The target here is a DUF5329 domain-containing protein from Pseudomonas monteilii, and the chain modelled may be only one domain of it.
Target sequence: MRSVLTAGLLLLSMSALAYSVPESFSAALASAKAAADQGEACMTELKTTGRIEACRFFSKSHDVYKVKLRNLQSTLSEAKGGPEAAASEISSEDWTALKNEGKKIQLTIDYVDSYAEFHK
The binder is a 66-residue minibinder built largely from helices.
Starting binder sequence: MTKLEIKLILLELELMIIIQELSEIRSNYIFNGGKISKKTFKKKYRKKYKAYKKIYKKIQKVKKEM

The predicted pose of the binder on its target:
Amino acid sequence: MRSVLTAGLLLLSMSALAYSVPESFSAALASAKAAADQGEACMTELKTTGRIEACRFFSKSHDVYKVKLRNLQSTLSEAKGGPEAAASEISSEDWTALKNEGKKIQLTIDYVDSYAEFHK
Amino acid sequence: MTKLEIKLILLELELMIIIQELSEIRSNYIFNGGKISKKTFKKKYRKKYKAYKKIYKKIQKVKKEM
Repeated sequence: MRSVLTAGLLLLSMSALAYSVPESFSAALASAKAAADQGEACMTELKTTGRIEACRFFSKSHDVYKVKLRNLQSTLSEAKGGPEAAASEISSEDWTALKNEGKKIQLTIDYVDSYAEFHK
Repeated sequence: MTKLEIKLILLELELMIIIQELSEIRSNYIFNGGKISKKTFKKKYRKKYKAYKKIYKKIQKVKKEM
């Protein structure tokens, strides 16, 4: 049960951890869009009612986004051709879309922090 | 995409991650009832903020070259 099982376990572990750049990017962008949408709901509820229920949903979506963003960075760093070549697999427009969703998420974070300070 | 554009994309991704890490450190100290001590917060936040400043400067340098 020596080298064959060890090689099998190693191959399975590497396959289970390896995502392609397009797959990792798609997951990051989708999670960013979901977090941005929940962030807008959070800000709207705070502004109109002062309630925080939507912000709890934003917190959960934001956690997923953070994980997917780190996974994308790891996938780029581990790519065989290097991170520059790997980043080139994704269009400039798609990178801009991810960046724009990230900006929306940051606006939510800034709004919530400012709201809590102003409405103590 | 140009080489400078790709370099900027990778730096901006790194900055996006650092910003989220700074937010998490702050939240663990303030919002979550002091999950970490004030001493631990200051140590972690200063370390991550130094990384933030380094990447921010690199981004600004690349933007000037474009």

Every structure and every outcome below is computed, not measured: each call on binding is a prediction that rests on how a modelled interface scores.

In the starting model, the binder's first helix does nearly all the work, lying against helical parts of the target. Near its beginning, binder Ile6 and Leu10 sit against target Glu84, with Leu10 also reaching Pro83 and Ala87, while binder Ile9 rests on target Trp95. In the middle, binder Leu13, Met16 and Ile17 share a greasy patch around target Leu69. Charged pairs surround this core: binder Glu12 with target Lys99, binder Glu21 with target Arg70, binder Glu24 with target Lys66, and binder Arg26 with target Asp113. Binder Gln20 hydrogen-bonds to target His62, and Met1, in the loop before the helix, touches target Ser92. The second helix makes no steady contact with the target.

The first variant carries I6N, near the start of helix 1. The original Ile6 makes a single contact, against target Glu84. If the binder takes on I6N, its predicted engagement with the target is impaired, so the starting design stays the best design so far. The loss comes even though modelled Asn6 keeps its place against Glu84 and adds hydrogen bonds to that residue's backbone and to target Ser88. Possibly the new polar contacts don't repay the cost of giving up a greasy side chain for one that prefers water.

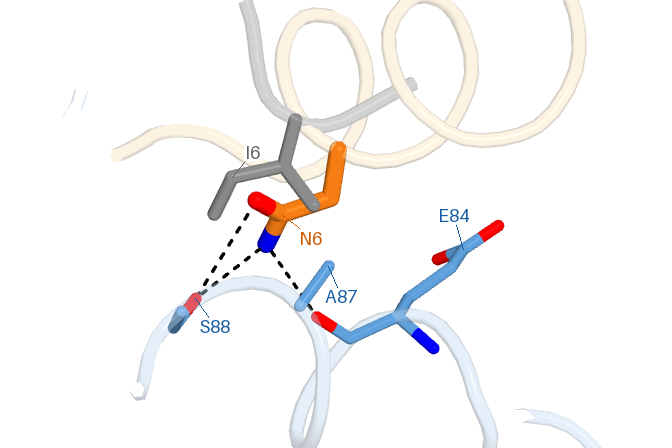
Close-up of I6N, with the old side chain in gray, the new one in orange, and target residues Glu84, Ala87 and Ser88 in blue. Each close-up shows one of several predicted models, with close polar atoms joined by dashes; the discussion ignores those that don't recur across predictions.

The next variant carries I9H, one helical turn ahead of Leu13. The original Ile9 packs against target Trp95 and nothing else. Here's what I9H is predicted to do to this binder: it raises affinity, by a plain margin. The replacement is kept, and the binder with His9 becomes the best design so far. In the model His9 still rests on Trp95, and nearby binder Ile6 now also touches target Ser88. One likely reason is that an aromatic, partly polar ring suits a tryptophan with a serine close by.

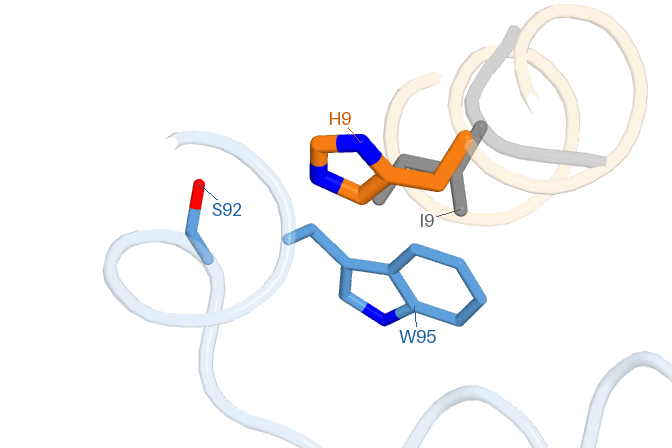
Close-up of I9H beside target residues Ser92 and Trp95.

At the middle of helix 1, the replacement is L13P. Leu13 is a busy residue, in contact with target Leu69, Leu72, Gln73 and Trp95. Computationally, the binder carrying L13P binds far less favorably than the best design so far, and His9 with Leu13 is retained. Pro13 keeps only the contact with Leu69. The disturbance spreads along the helix: binder Met16 loses target Leu69 and Leu98, and Met1 loses Ser88, while a few new contacts, such as Met16 with target Gly102, appear. Proline fits poorly inside a helix, which probably explains much of the damage.

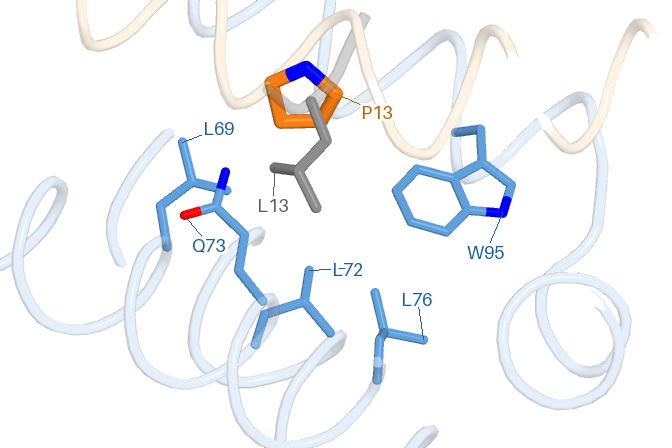
Close-up of L13P, drawn with target residues Leu69, Leu72, Gln73, Leu76 and Trp95.

Back at position 9, the replacement is H9L, which puts a greasy side chain where His9 now packs on target Trp95. If the binder takes on H9L, its engagement with the target is predicted to be strongly impaired, and His9 stays. Leu9 still touches Trp95, so the direct contact survives. What disappears is around it: binder Met1 lets go of target Ser88 and Trp95, and binder Ile6 lets go of Ser88. Leucine lacks histidine's ring and polarity, but the contacts alone don't fully account for so large a drop.

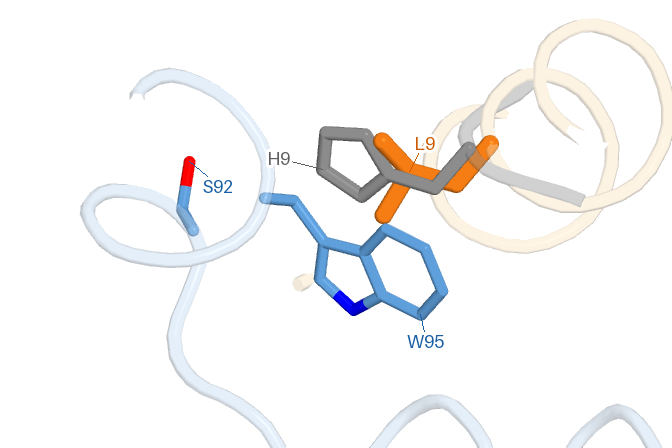
Close-up of H9L beside target residues Ser92 and Trp95.

The same position then receives H9M, again in place of the histidine that packs on target Trp95. Here's what H9M is predicted to do to this binder: it leaves affinity about unchanged, and the best design so far keeps His9. Met9 touches target Ile90 as well as Trp95, and binder Glu12 and Met16 also move onto the tryptophan. Against that, Met1 loses Ser88 and Trp95, and Met16 loses Leu98. The long, flexible methionine may make up in new contacts what it gives away, so neither a ring nor a polar group appears strictly necessary here.

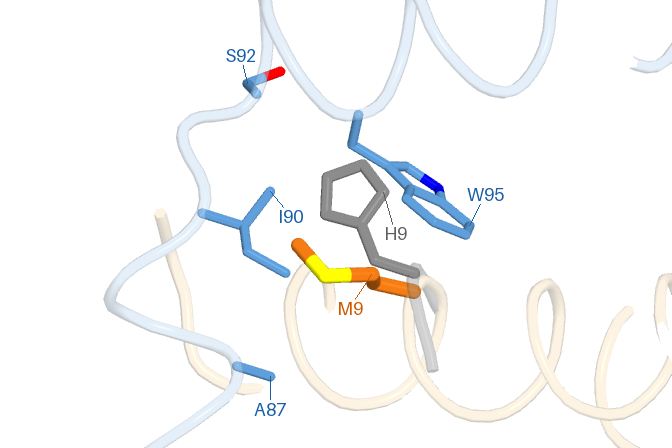
Close-up of H9M, drawn with target residues Ala87, Ile90, Ser92 and Trp95.

Further along helix 1, the replacement is S27R. Ser27 has no steady contact with the target in the current model, though acidic target residues lie nearby. Computationally, the binder carrying S27R binds about as well as the best design so far, which is left as it was. Arg27 forms a salt bridge with target Asp113, and binder Phe31 comes to rest on the same residue. Binder Arg26 already pairs with Asp113, so a second positive charge there may add little.

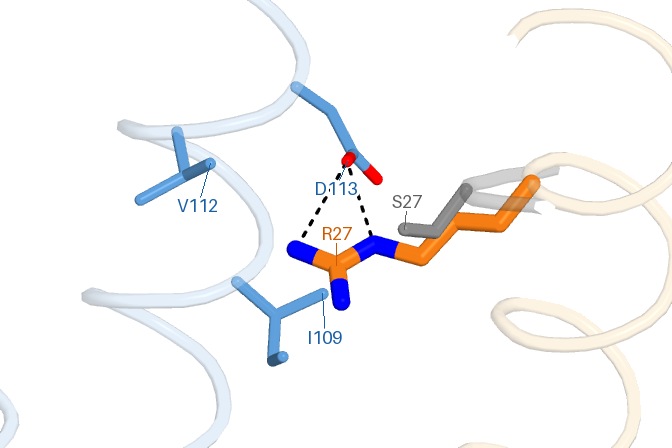
Close-up of S27R, drawn with target residues Ile109, Val112 and Asp113.

One turn earlier, the replacement is E24T. Glu24 holds a salt bridge with target Lys66. If the binder takes on E24T, its engagement with the target is predicted to be roughly preserved, and Glu24 stays in the best design so far. Thr24 swaps the salt bridge for a hydrogen bond to the same lysine. A neutral polar partner seems to serve Lys66 about as well as glutamate does.

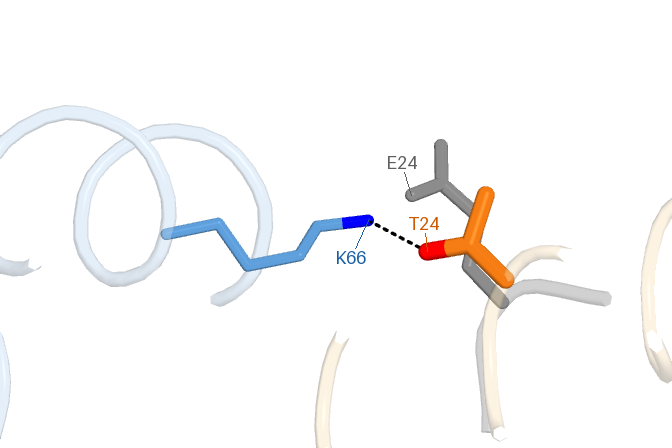
Close-up of E24T beside target residue Lys66.

Position 13 comes up again, this time with L13K. The leucine it replaces touches target Leu69, Leu72, Gln73 and Trp95. Here's what L13K is predicted to do to this binder: it lowers affinity, and Leu13 is retained. Lys13 keeps Leu72 and Trp95, picks up target Leu76, and hydrogen-bonds to Gln73, but loses Leu69. The likely trouble is a positive charge placed among mostly greasy neighbors.

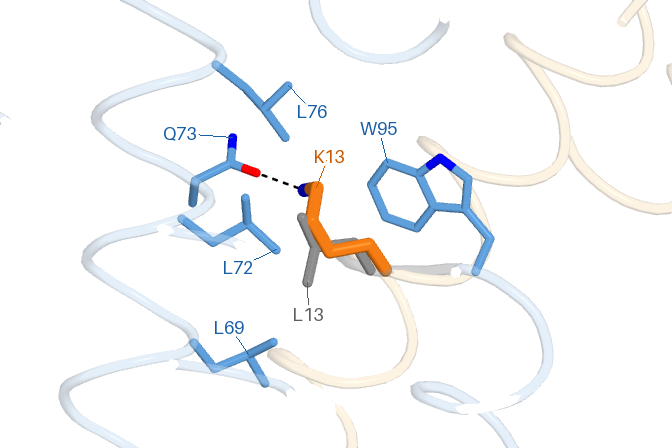
Close-up of L13K, drawn with target residues Leu69, Leu72, Gln73, Leu76 and Trp95.

At position 24 the replacement is now E24D, which keeps the negative charge and shortens the side chain. The glutamate it replaces makes a salt bridge with target Lys66. Computationally, the binder carrying E24D binds favorably compared with the best design so far. It takes over that role, now with His9 and Asp24 together. Asp24 keeps the salt bridge and also packs against Lys66. Nearby, binder Ser23 gains a hydrogen bond to target Gln106 and Ser27 one to Asp113, while Leu10 reaches Leu76. The shorter acid may let the helix settle closer, though this is only an inference.

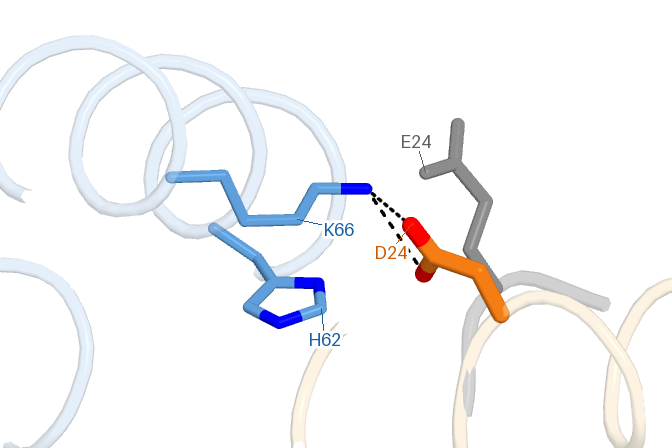
Close-up of E24D beside target residues His62 and Lys66.

The next variant carries L10I, in the first half of helix 1. Leu10 packs on target Leu76, Pro83, Glu84 and Ala87. If the binder takes on L10I, its predicted engagement with the target is about the same, and Leu10 stays. Ile10 loses Leu76 but holds the other three. The two side chains are equally greasy and alike in size, which fits the small effect.

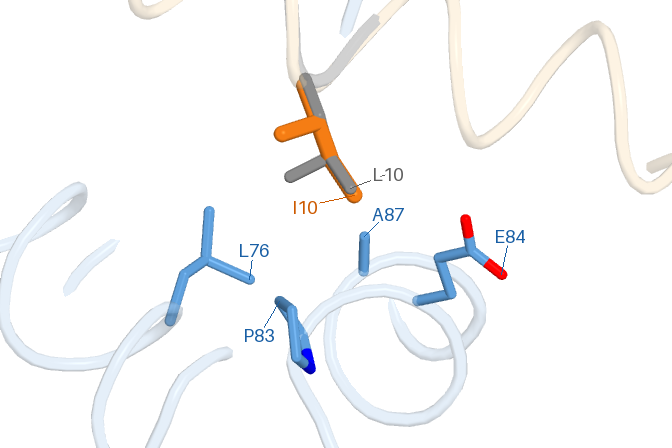
Close-up of L10I, drawn with target residues Leu76, Pro83, Glu84 and Ala87.

In the second helix, the replacement is K42R. Lys42 has no steady contact with the target. Here's what K42R is predicted to do to this binder: it keeps affinity about where it was, and the best design so far is unchanged. Arg42 doesn't contact the target either. The charge is the same and the site is away from the interface, so little change is expected.

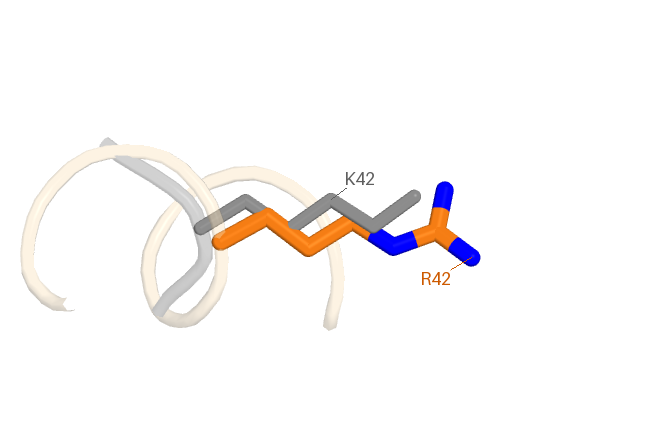
Close-up of K42R, where no target residue is close enough to be drawn.

Returning to helix 1, the replacement is Q20M. Gln20 hydrogen-bonds to target His62 and Gln106 and packs on Tyr65 and Lys66. Computationally, the binder carrying Q20M binds comparably to the best design so far, and Gln20 is kept. Met20 gives up both hydrogen bonds and rests on Lys66 and Arg70 instead. Greasy contact may offset the lost polar ones, so those hydrogen bonds look replaceable in the model.

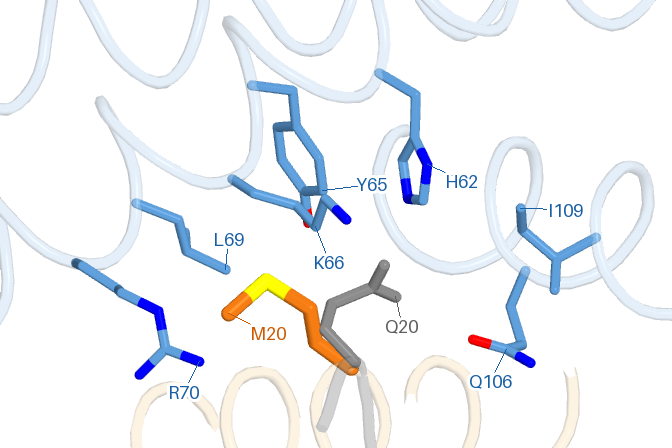
Close-up of Q20M, drawn with target residues His62, Tyr65, Lys66, Leu69, Arg70, Gln106 and Ile109.

At the very first residue, in the loop, the replacement is M1L. Met1 touches target Ser88, Ser91, Ser92 and Trp95. If the binder takes on M1L, its engagement with the target is predicted to be largely preserved, and Met1 stays. Leu1 keeps only Ser88 and Ser92, while far along the helix binder Arg26 gains a salt bridge with target Glu117. Leucine is as greasy as methionine but shorter in reach, which fits its narrower set of contacts.

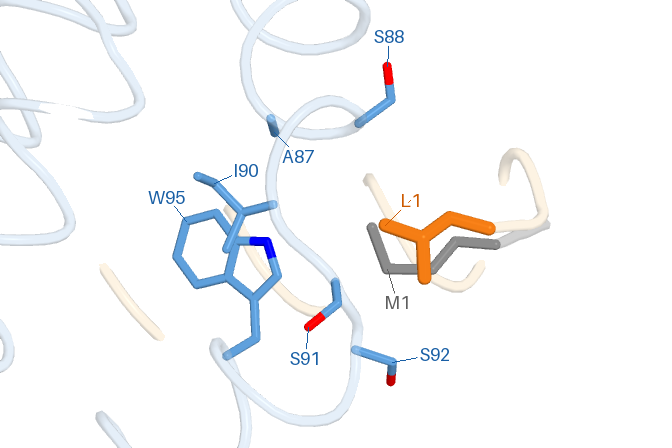
Close-up of M1L, drawn with target residues Ala87, Ser88, Ile90, Ser91, Ser92 and Trp95.

The next variant carries I19M, in the middle of helix 1. Ile19 has one contact, with target Gln106. Here's what I19M is predicted to do to this binder: affinity stays about level, and Ile19 is retained. Met19 packs on Gln106 just as isoleucine does, and binder Arg26 again gains a salt bridge with target Glu117. One greasy side chain replaces another at a lightly used contact, so a small effect is reasonable.

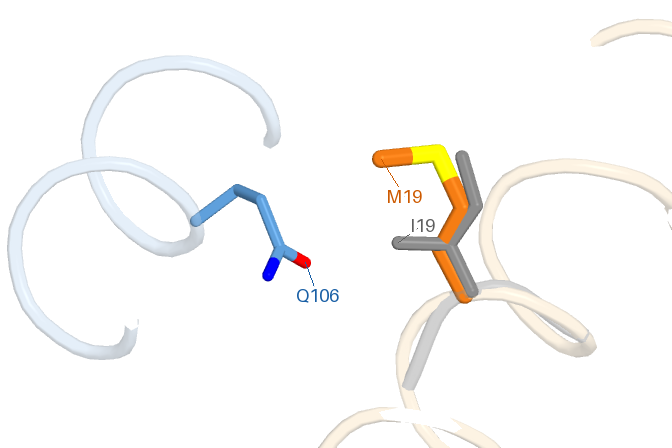
Close-up of I19M beside target residue Gln106.

Position 13 is changed once more, to L13N. Leu13 still touches target Leu69, Leu72, Gln73 and Trp95. Computationally, the binder carrying L13N binds about as well as the best design so far, which keeps its leucine. Asn13 hydrogen-bonds to Gln73 and stays on Trp95, but loses both leucines. Binder Met16 trades Leu98 and Lys99 for Gly102. An uncharged polar side chain appears easier to accept here than lysine's charge.

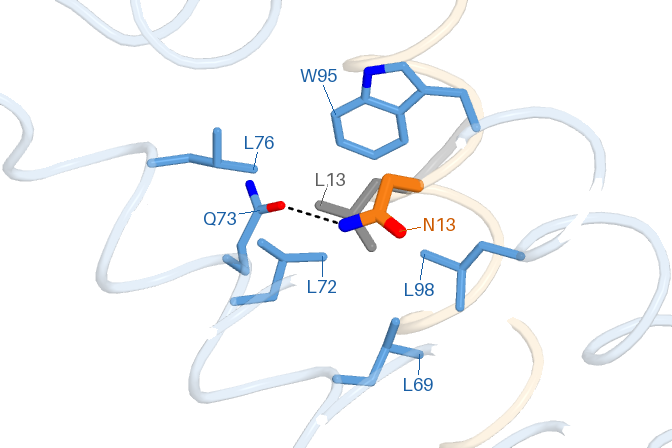
Close-up of L13N, drawn with target residues Leu69, Leu72, Gln73, Leu76, Trp95 and Leu98.

One turn further on, the replacement is I17L. Ile17 packs on target Leu69, Arg70 and Gln73. If the binder takes on I17L, its predicted engagement with the target is roughly the same, and Ile17 stays. Leu17 touches exactly the same three residues. The two side chains have the same size and greasiness, and the model barely distinguishes them.

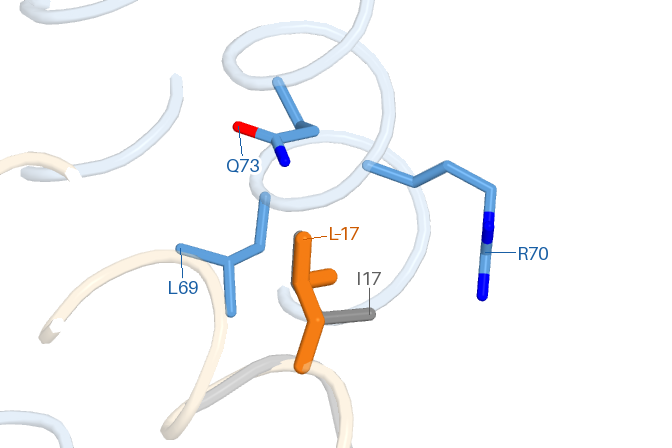
Close-up of I17L, drawn with target residues Leu69, Arg70 and Gln73.

The last variant carries E65K, near the end of the second helix. Glu65 has no steady contact with the target. Here's what E65K is predicted to do to this binder: it leaves affinity about the same, so Glu65 remains. Lys65 makes no contact either. Even a full reversal of charge seems to matter little this far from the interface.

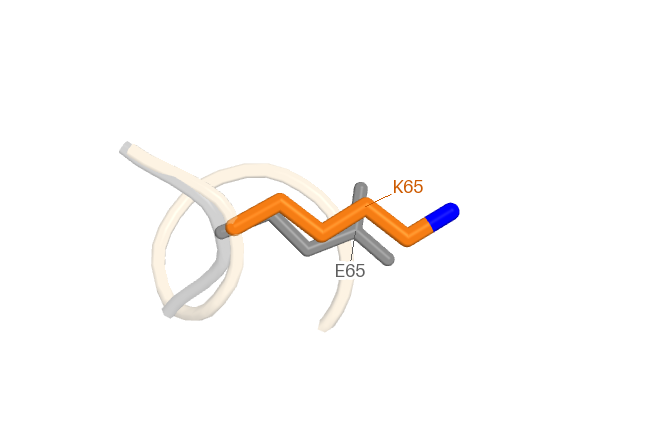
Close-up of E65K, where no target residue is close enough to be drawn.

The best design overall is therefore the starting binder with I9H and E24D, and it is predicted to bind far better than the start.
Final binder sequence: MTKLEIKLHLLELELMIIIQELSDIRSNYIFNGGKISKKTFKKKYRKKYKAYKKIYKKIQKVKKEM

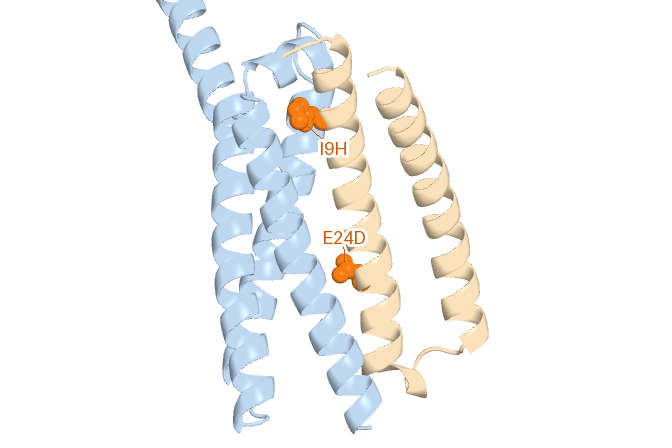
The whole final complex, with the target in pale blue, the binder in pale orange, and the side chains that differ from the start as orange spheres.

Taken together, the predictions favor a binder that lays one long, unbroken helix along this target. Against target Trp95, position 9 does best with histidine or methionine; isoleucine is weaker and leucine much weaker, so greasiness alone is a poor guide there. Against target Lys66, position 24 favors a short acid: aspartate ranks above glutamate, and threonine only matches glutamate.

Around target Leu69, Leu72 and Gln73, position 13 accepts leucine or asparagine, but lysine costs predicted affinity and proline costs far more. Position 6, beside target Glu84, favors isoleucine over asparagine, even though asparagine forms more hydrogen bonds. Positions 1, 10, 17 and 19 tolerate a swap between similar greasy residues, and position 20 takes glutamine or methionine equally well.

The salt bridges from binder Glu12 to target Lys99 and from binder Arg26 to target Asp110 and Asp113 are present in the final model, but no variant replaces either binder residue, so their worth is untested. An extra arginine at position 27 brings no clear gain. The things to avoid are a proline within the helix, a positive charge at position 13, and counting hydrogen bonds as if each one guaranteed tighter binding. The two changes tried on the second helix, both away from the target, have little predicted effect, so the first helix is the better place to look for gains.